Interviewer: The target is a protease inhibitor from rosids.

Target sequence: MTRNQLGPSQLADPSQLAETLIETKSEGKRSLKVTNCKGKSSWPELIGVKGTVAEATIERENPLVDAIIVLEGTPVTRDFLCDRVRVWVNTDGIVTQIPHIG

Starting minibinder: QQQQQQQQQIKLILISMKDAFKDFLQQNPQFQPLLQQVEQMEDPSEIFKRFSKLLKNNNKKLYRRMKRYYKRYKRYVKRLQ

Folding the sequences together gives this model.
Amino acid sequence: MTRNQLGPSQLADPSQLAETLIETKSEGKRSLKVTNCKGKSSWPELIGVKGTVAEATIERENPLVDAIIVLEGTPVTRDFLCDRVRVWVNTDGIVTQIPHIG
Amino acid sequence: QQQQQQQQQIKLILISMKDAFKDFLQQNPQFQPLLQQVEQMEDPSEIFKRFSKLLKNNNKKLYRRMKRYYKRYKRYVKRLQ
């Protein structure tokens, strides 16, 4: 079964890519896409928290990610990155959506 | 309306940079005298440029975060022109 909806990433050992690459072997880079992101990946408890506190909490609890404050309504890319957590805030800087890796 | 949203994003960047740097100062008491200086600053570029070397030498993760704020600030300022 293939669960490879993420963009390409890299050739890592198979367990880290537990994406589910199928075995199709044409040429070209194959990417296994999975959610192999390491560490805590979601912070539901941070809704309503000040964004800079959330940013610091996220990066302390998962040192592999960068937390990035984003004002609601800002256009963002539709890619997925294991080392990014967008922290959506309103104009008062308060978190309005559950932060998660992506 | 888009100009107002860009200005709101610039204000959020400034507040976020100040808050993050103040947290760094709390964790590094030897730099605490800089707190009053940071509180008086209103230009994200000046904040980053003045403190970038200190951050790079003492907390590379915060340095990268501040650099991202600075780059975003420059992009928003360019959009206002």

Designer: All structures and binding effects here are computed estimates that only experiments could confirm.

Interviewer: Does Q5L+L12S+R65F+R68K make the binder stick better?

Designer: No, predicted binding is far worse, with no reliable pose. Binder Q5 only grazes the target, but L12 rests against target I69, L71 and V89. Binder R65 forms salt bridges with target E55 and E59, and R68 with target E59 and D66. Serine shrinks a hydrophobic contact and phenylalanine removes a charge, though I can't apportion the blame.

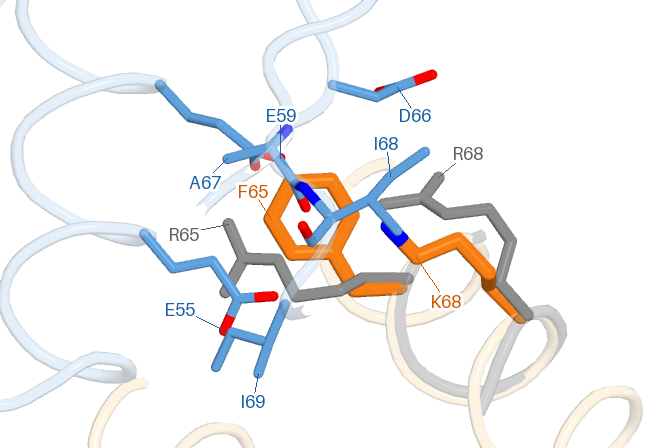
Binder R68K and R65F overlaid on the earlier pose near target E55, E59 and D66, with old side chains gray, new ones orange and target residues blue. Dashes in these pictures mark polar contacts in a single prediction; the text counts only contacts that most of the models share.

Interviewer: How would you classify binding after R65E alone?

Designer: Sharply decreased, in the prediction. Binder R65, on helix 4, pairs with E55 and E59 on the target's helix. A glutamate there probably turns attraction into repulsion, and no dependable pose emerges.

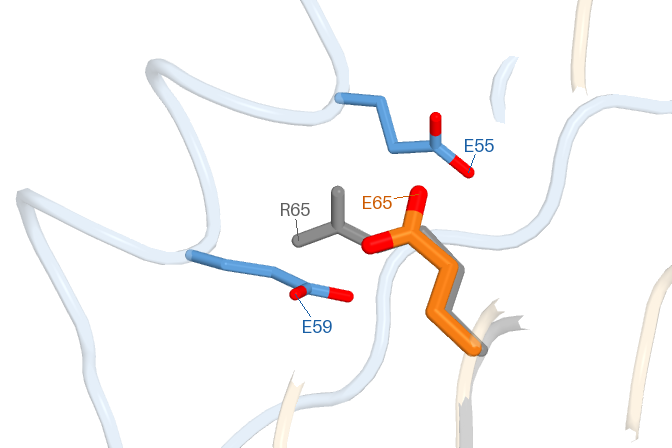
Binder R65E overlaid on the earlier pose beside target E55 and E59.

Interviewer: Does D19Y+K61V+R65Y+R68K make the association less stable?

Designer: Yes, it is predicted to be much less stable. Binder D19 originally pairs with target K50, and binder K61 hydrogen-bonds to the backbone of target P63 and V65. The replacements can't reproduce those interactions or the salt bridges of binder R65. The new pose is uncertain, and any of these mutations could contribute.

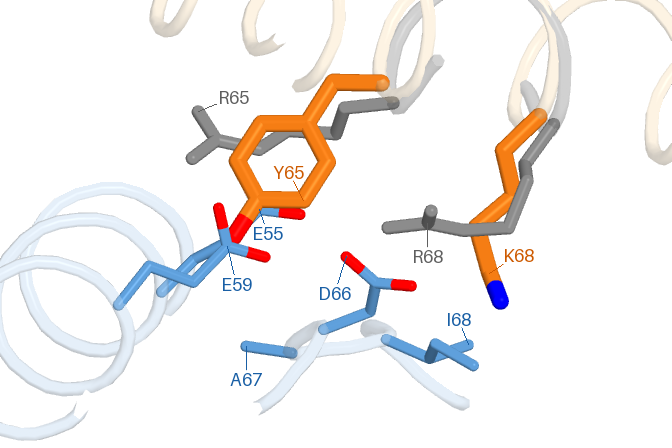
Binder R68K and R65Y overlaid on the earlier pose near target E55, E59 and D66.

Interviewer: After S16R, how well does it bind?

Designer: Probably far less well, with no convincing complex modelled. Binder S16, on helix 1, only brushes target T52 and I69. I infer that a long, charged arginine is hard to accommodate against that largely nonpolar patch.

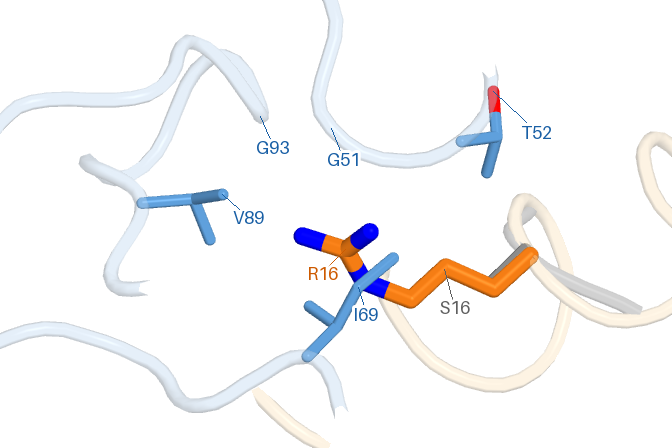
Binder S16R overlaid on the earlier pose near target T52, I69 and V89.

Interviewer: Does L12F improve recognition of the target?

Designer: No, predicted recognition worsens. Binder L12 nestles against I69, L71 and V89 on the target's strands. Phenylalanine is also hydrophobic, but its larger, rigid ring may fit poorly. Without a trustworthy pose, that remains an inference.

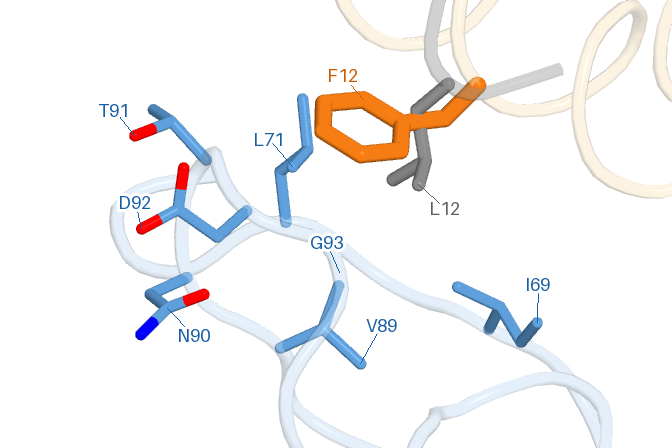
Binder L12F near target I69, L71 and V89.

Interviewer: Does R68Y give a tighter hold?

Designer: No, computed binding is much worse, and the placement is unclear. Besides its salt bridges with target E59 and D66, binder R68 hydrogen-bonds to the backbone of target A67. Tyrosine offers bulk without the positive charge that this acidic patch appears to need.

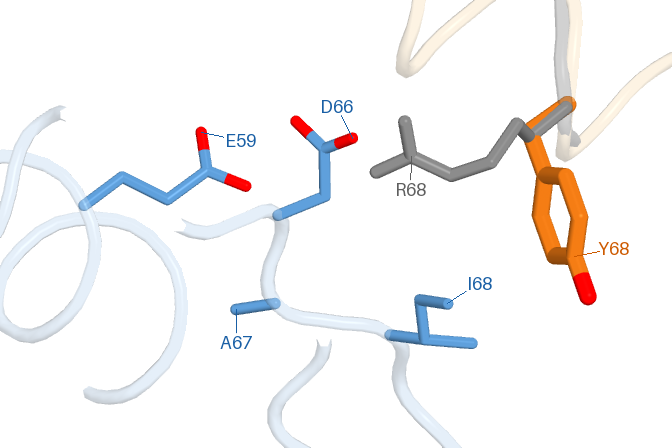
Binder R68Y overlaid on the earlier pose near target E59, D66 and A67.

Interviewer: Is binding increased, decreased or unchanged by Q8A+K60P+K61D+R68K?

Designer: Decreased, by prediction, with no settled pose. Binder Q8 hardly reaches the target and K60 makes no lasting contact, but proline could disturb helix 4. Aspartate at binder position 61 also puts a negative charge where lysine lies against target E59. Their effects can't be separated from that of R68K.

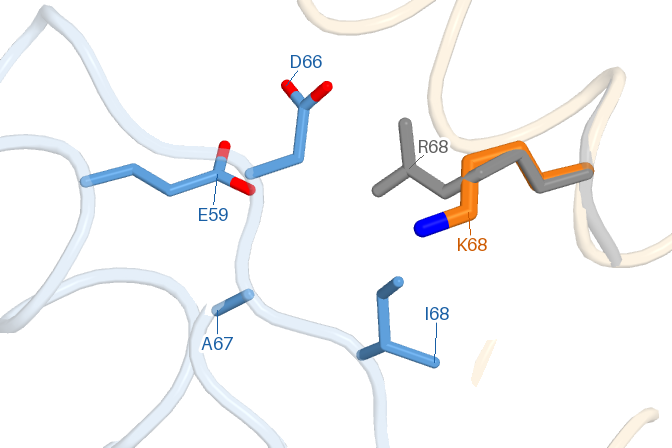
Binder R68K overlaid on the earlier pose near target E59, D66 and A67.

Interviewer: Does Q9P destabilize the association?

Designer: Yes, the modelled association is far less stable, with no clear pose. Binder Q9 leans on target L71 and hydrogen-bonds to target T74. Proline can't make that bond and, lacking a backbone NH, may also distort helix 1.

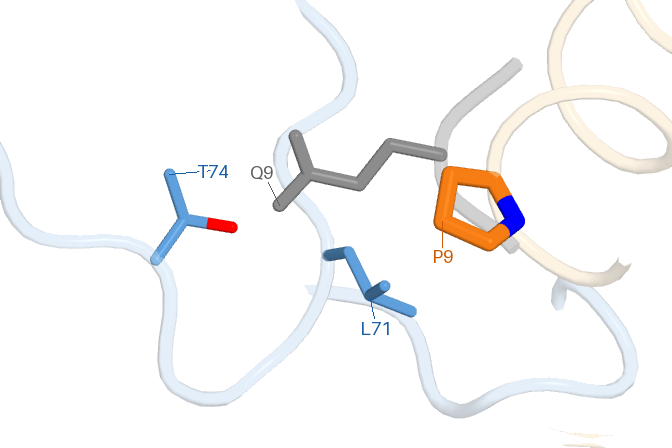
Binder Q9P beside target L71 and T74.

Interviewer: How well does it bind with R72M?

Designer: Probably less well than the starting sequence, which is still the working design. Binder R72 donates a hydrogen bond to the backbone of target I69. Methionine is long and flexible too, but has no side-chain donor, which may explain why the predicted pose becomes unreliable.

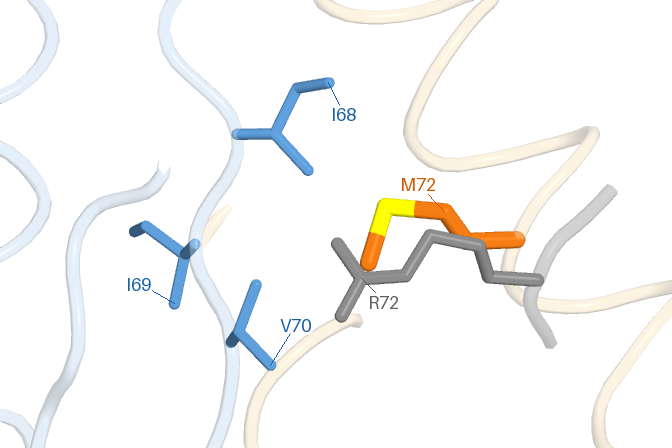
Binder R72M near target I68, I69 and V70.

Interviewer: Does K61M improve recognition?

Designer: Yes, predicted recognition improves, and this becomes the working design. Methionine keeps the packing against target E59 but gives up lysine's hydrogen bonds to the backbone of target P63 and V65. Elsewhere, binder A20 settles against target T52 and binder R65 against target A56 and E59, while binder D19 loses its salt bridge with target K50. The new packing may outweigh the lost polar bonds, though the contacts don't fully explain the gain.

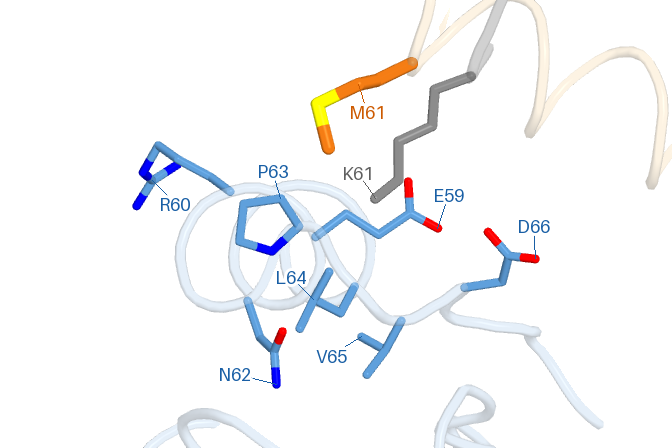
Binder K61M near target E59, P63 and V65.

Interviewer: On that background, does I15L+S16I+R68K+Y73G make it stick better?

Designer: Yes, predicted binding improves greatly, and the whole set enters the working design. Binder L15 reaches target D92, where isoleucine had no stable contact. Binder I16 packs against target T52 and I69, which serine only skimmed. Binder K68 keeps the bonds to target D66 and the A67 backbone, and swaps target E59 for E55. Binder position 73 stays clear of the target.

Binder Y69 also gains packing and a backbone hydrogen bond with target I69. Meanwhile, binder L12, A20 and M61 lose touch with target I69, T52 and E59, respectively. Better nonpolar coverage is a plausible reason, but no mutation can take sole credit. R68K, present in earlier weaker designs, is evidently tolerated in this company.

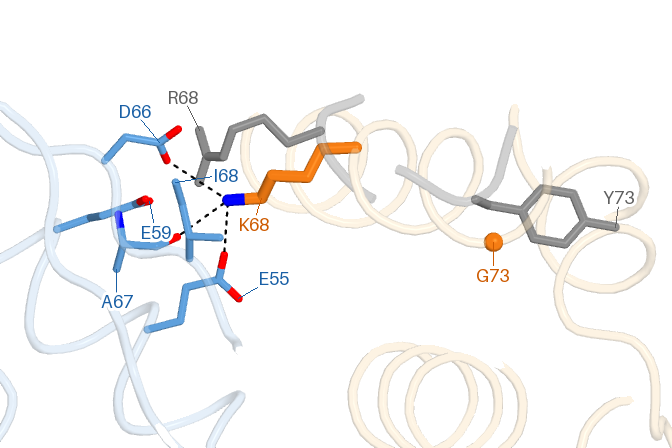
Binder R68K and Y73G with target E55, E59, D66 and A67.

Interviewer: How would you classify the effect of Q3R?

Designer: Predicted binding is essentially unchanged. Near the start of binder helix 1, neither glutamine nor arginine makes a sustained target contact, so the added charge seems to have no partner. The working design keeps Q3.

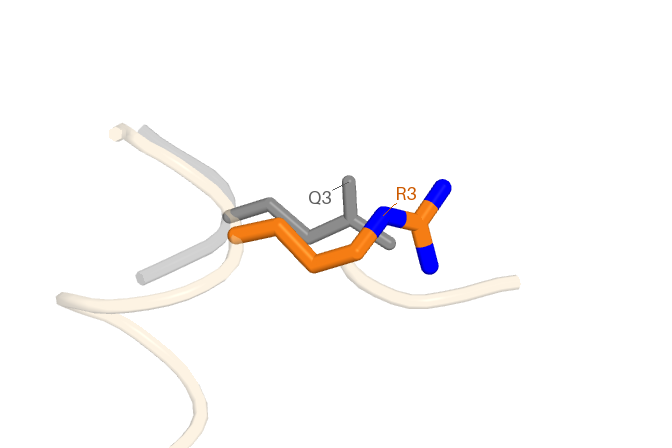
Binder Q3R, with no target residue close enough to draw.

Interviewer: Does D19N make the association less stable?

Designer: Yes, far less stable in the prediction. Binder D19 rests against target K50, whereas asparagine holds no contact and the pose shifts. Binder L12, L15 and I16 come away from target V89, D92 and T52, respectively. New contacts, including binder I16 with target G93 and a salt bridge from binder R65 to target E55, apparently don't compensate. The two side chains are similar in size, so the charge may matter even without a salt bridge.

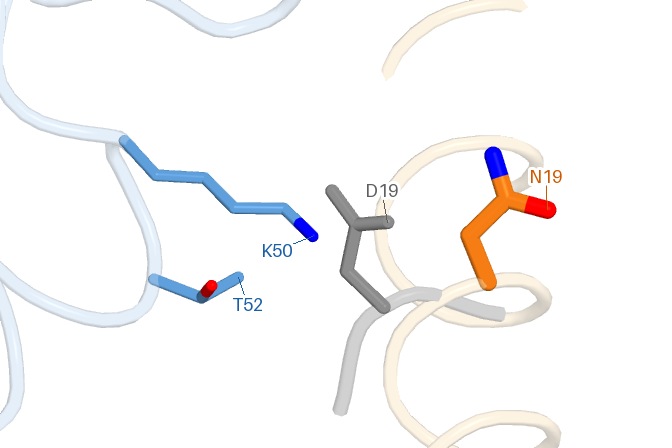
Binder D19N beside target K50 and T52.

Interviewer: After R72E, how well does it bind?

Designer: Probably far less well than the working design, and no credible pose is modelled. Like methionine, glutamate can't donate binder R72's hydrogen bond to the backbone of target I69. It also brings negative charge toward an acidic face, which may add to the loss.

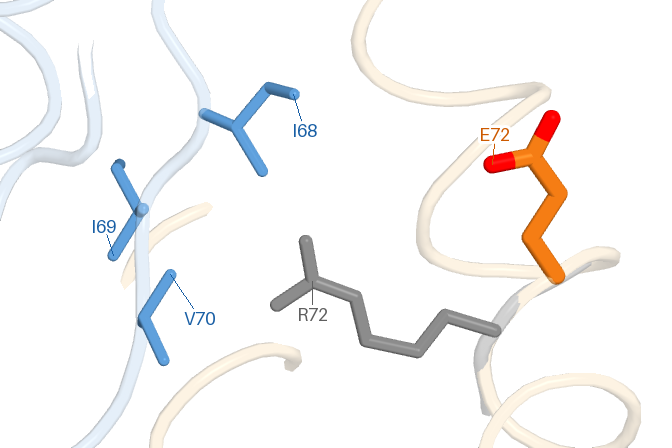
Binder R72E overlaid on the earlier pose near target I68, I69 and V70.

Interviewer: Does Q8F+D19Y+K68Y+Y69W improve recognition?

Designer: No, computed recognition is much worse, and the pose is unresolved. Binder Q8 is peripheral, but the tyrosines remove the charges of binder D19 and K68. Tryptophan lacks the hydroxyl of binder Y69, which hydrogen-bonds to target E55 and the I69 backbone. Tyrosine at 68 already fared badly alone, but the individual shares here are unknown.

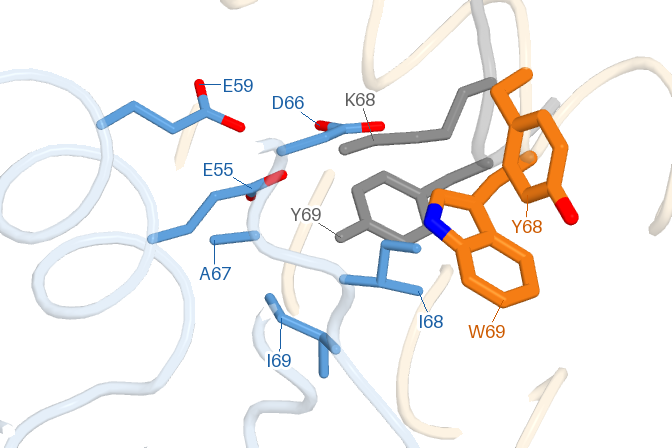
Binder K68Y and Y69W overlaid on the earlier pose near target E55, D66 and I69.

Interviewer: Does D23L make the binder stick better?

Designer: Yes, predicted binding improves, and the working design takes it on. Binder D23 forms a salt bridge with K50 in a target loop. Leucine trades that for packing against target T52, which binder D19 now touches too. An exposed salt bridge competes with water, so covering the threonine may be worth more.

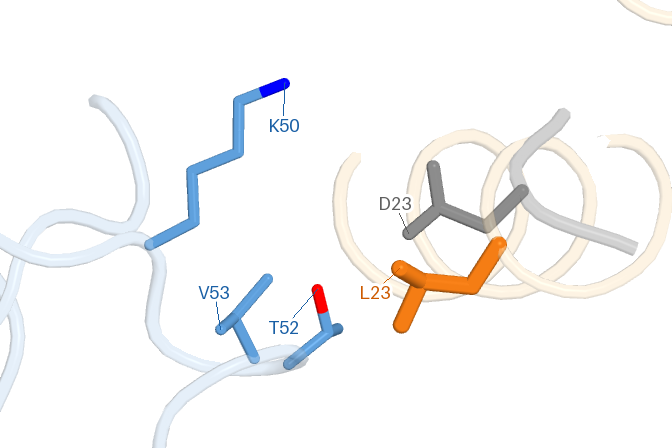
Binder D23L near target K50, T52 and V53.

Interviewer: With L23 in place, how would you classify binding after D19N?

Designer: Strongly decreased, by prediction, this time with no reliable pose. Binder D19 now lies against target T52, and that packing alone doesn't explain why a similarly shaped asparagine fares so badly. The repeated result suggests that the negative charge matters.

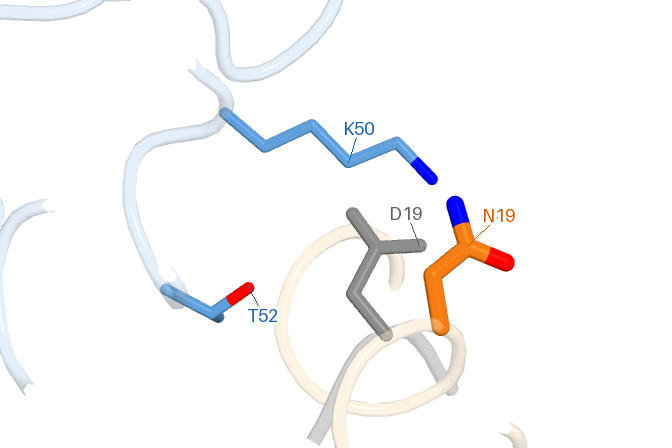
Binder D19N overlaid on the earlier pose beside target K50 and T52.

Interviewer: Which design is best overall?

Designer: The one carrying I15L+S16I+D23L+K61M+R68K+Y73G. It is predicted to bind far better than the start, with a confidently modelled interface.

Final sequence: QQQQQQQQQIKLILLIMKDAFKLFLQQNPQFQPLLQQVEQMEDPSEIFKRFSKLLKNNNKMLYRRMKKYYKRGKRYVKRLQ

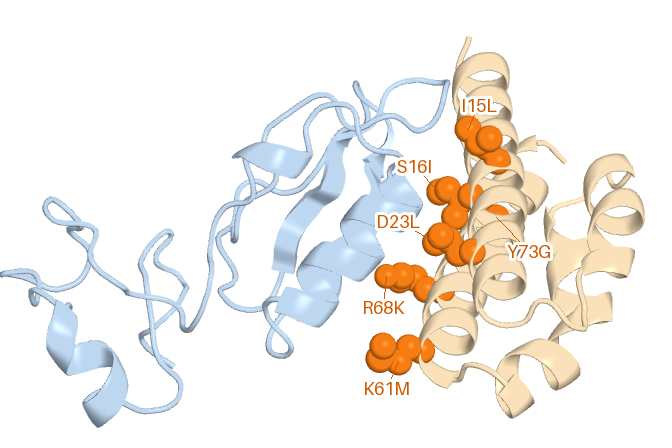
The final complex, with the target pale blue, the binder pale orange and side chains that differ from the start as orange spheres.

Interviewer: What does this target want from a binder?

Designer: The predictions favor mostly aliphatic side chains along binder helix 1: L12 against target L71 and V89, L15 against target D92, I16 against target T52 and I69, and L23 against target T52. The support for L15 and I16 comes only from a combined change. Polar residues count on this helix too, with Q9 bonding to target T74 and aspartate preferred over asparagine at 19.

On binder helix 4, they favor positive charge at 65 and 68, facing target E55 and E59, and hydrogen-bond donors at 68, 69 and 72 for the backbone of target A67 and I69. Methionine is preferred over lysine at 61, although it ends up without a lasting contact.

The predictions argue against glutamate at binder 65 or 72, methionine at 72, tyrosine at 68, phenylalanine at 12, arginine at 16 and proline at 9.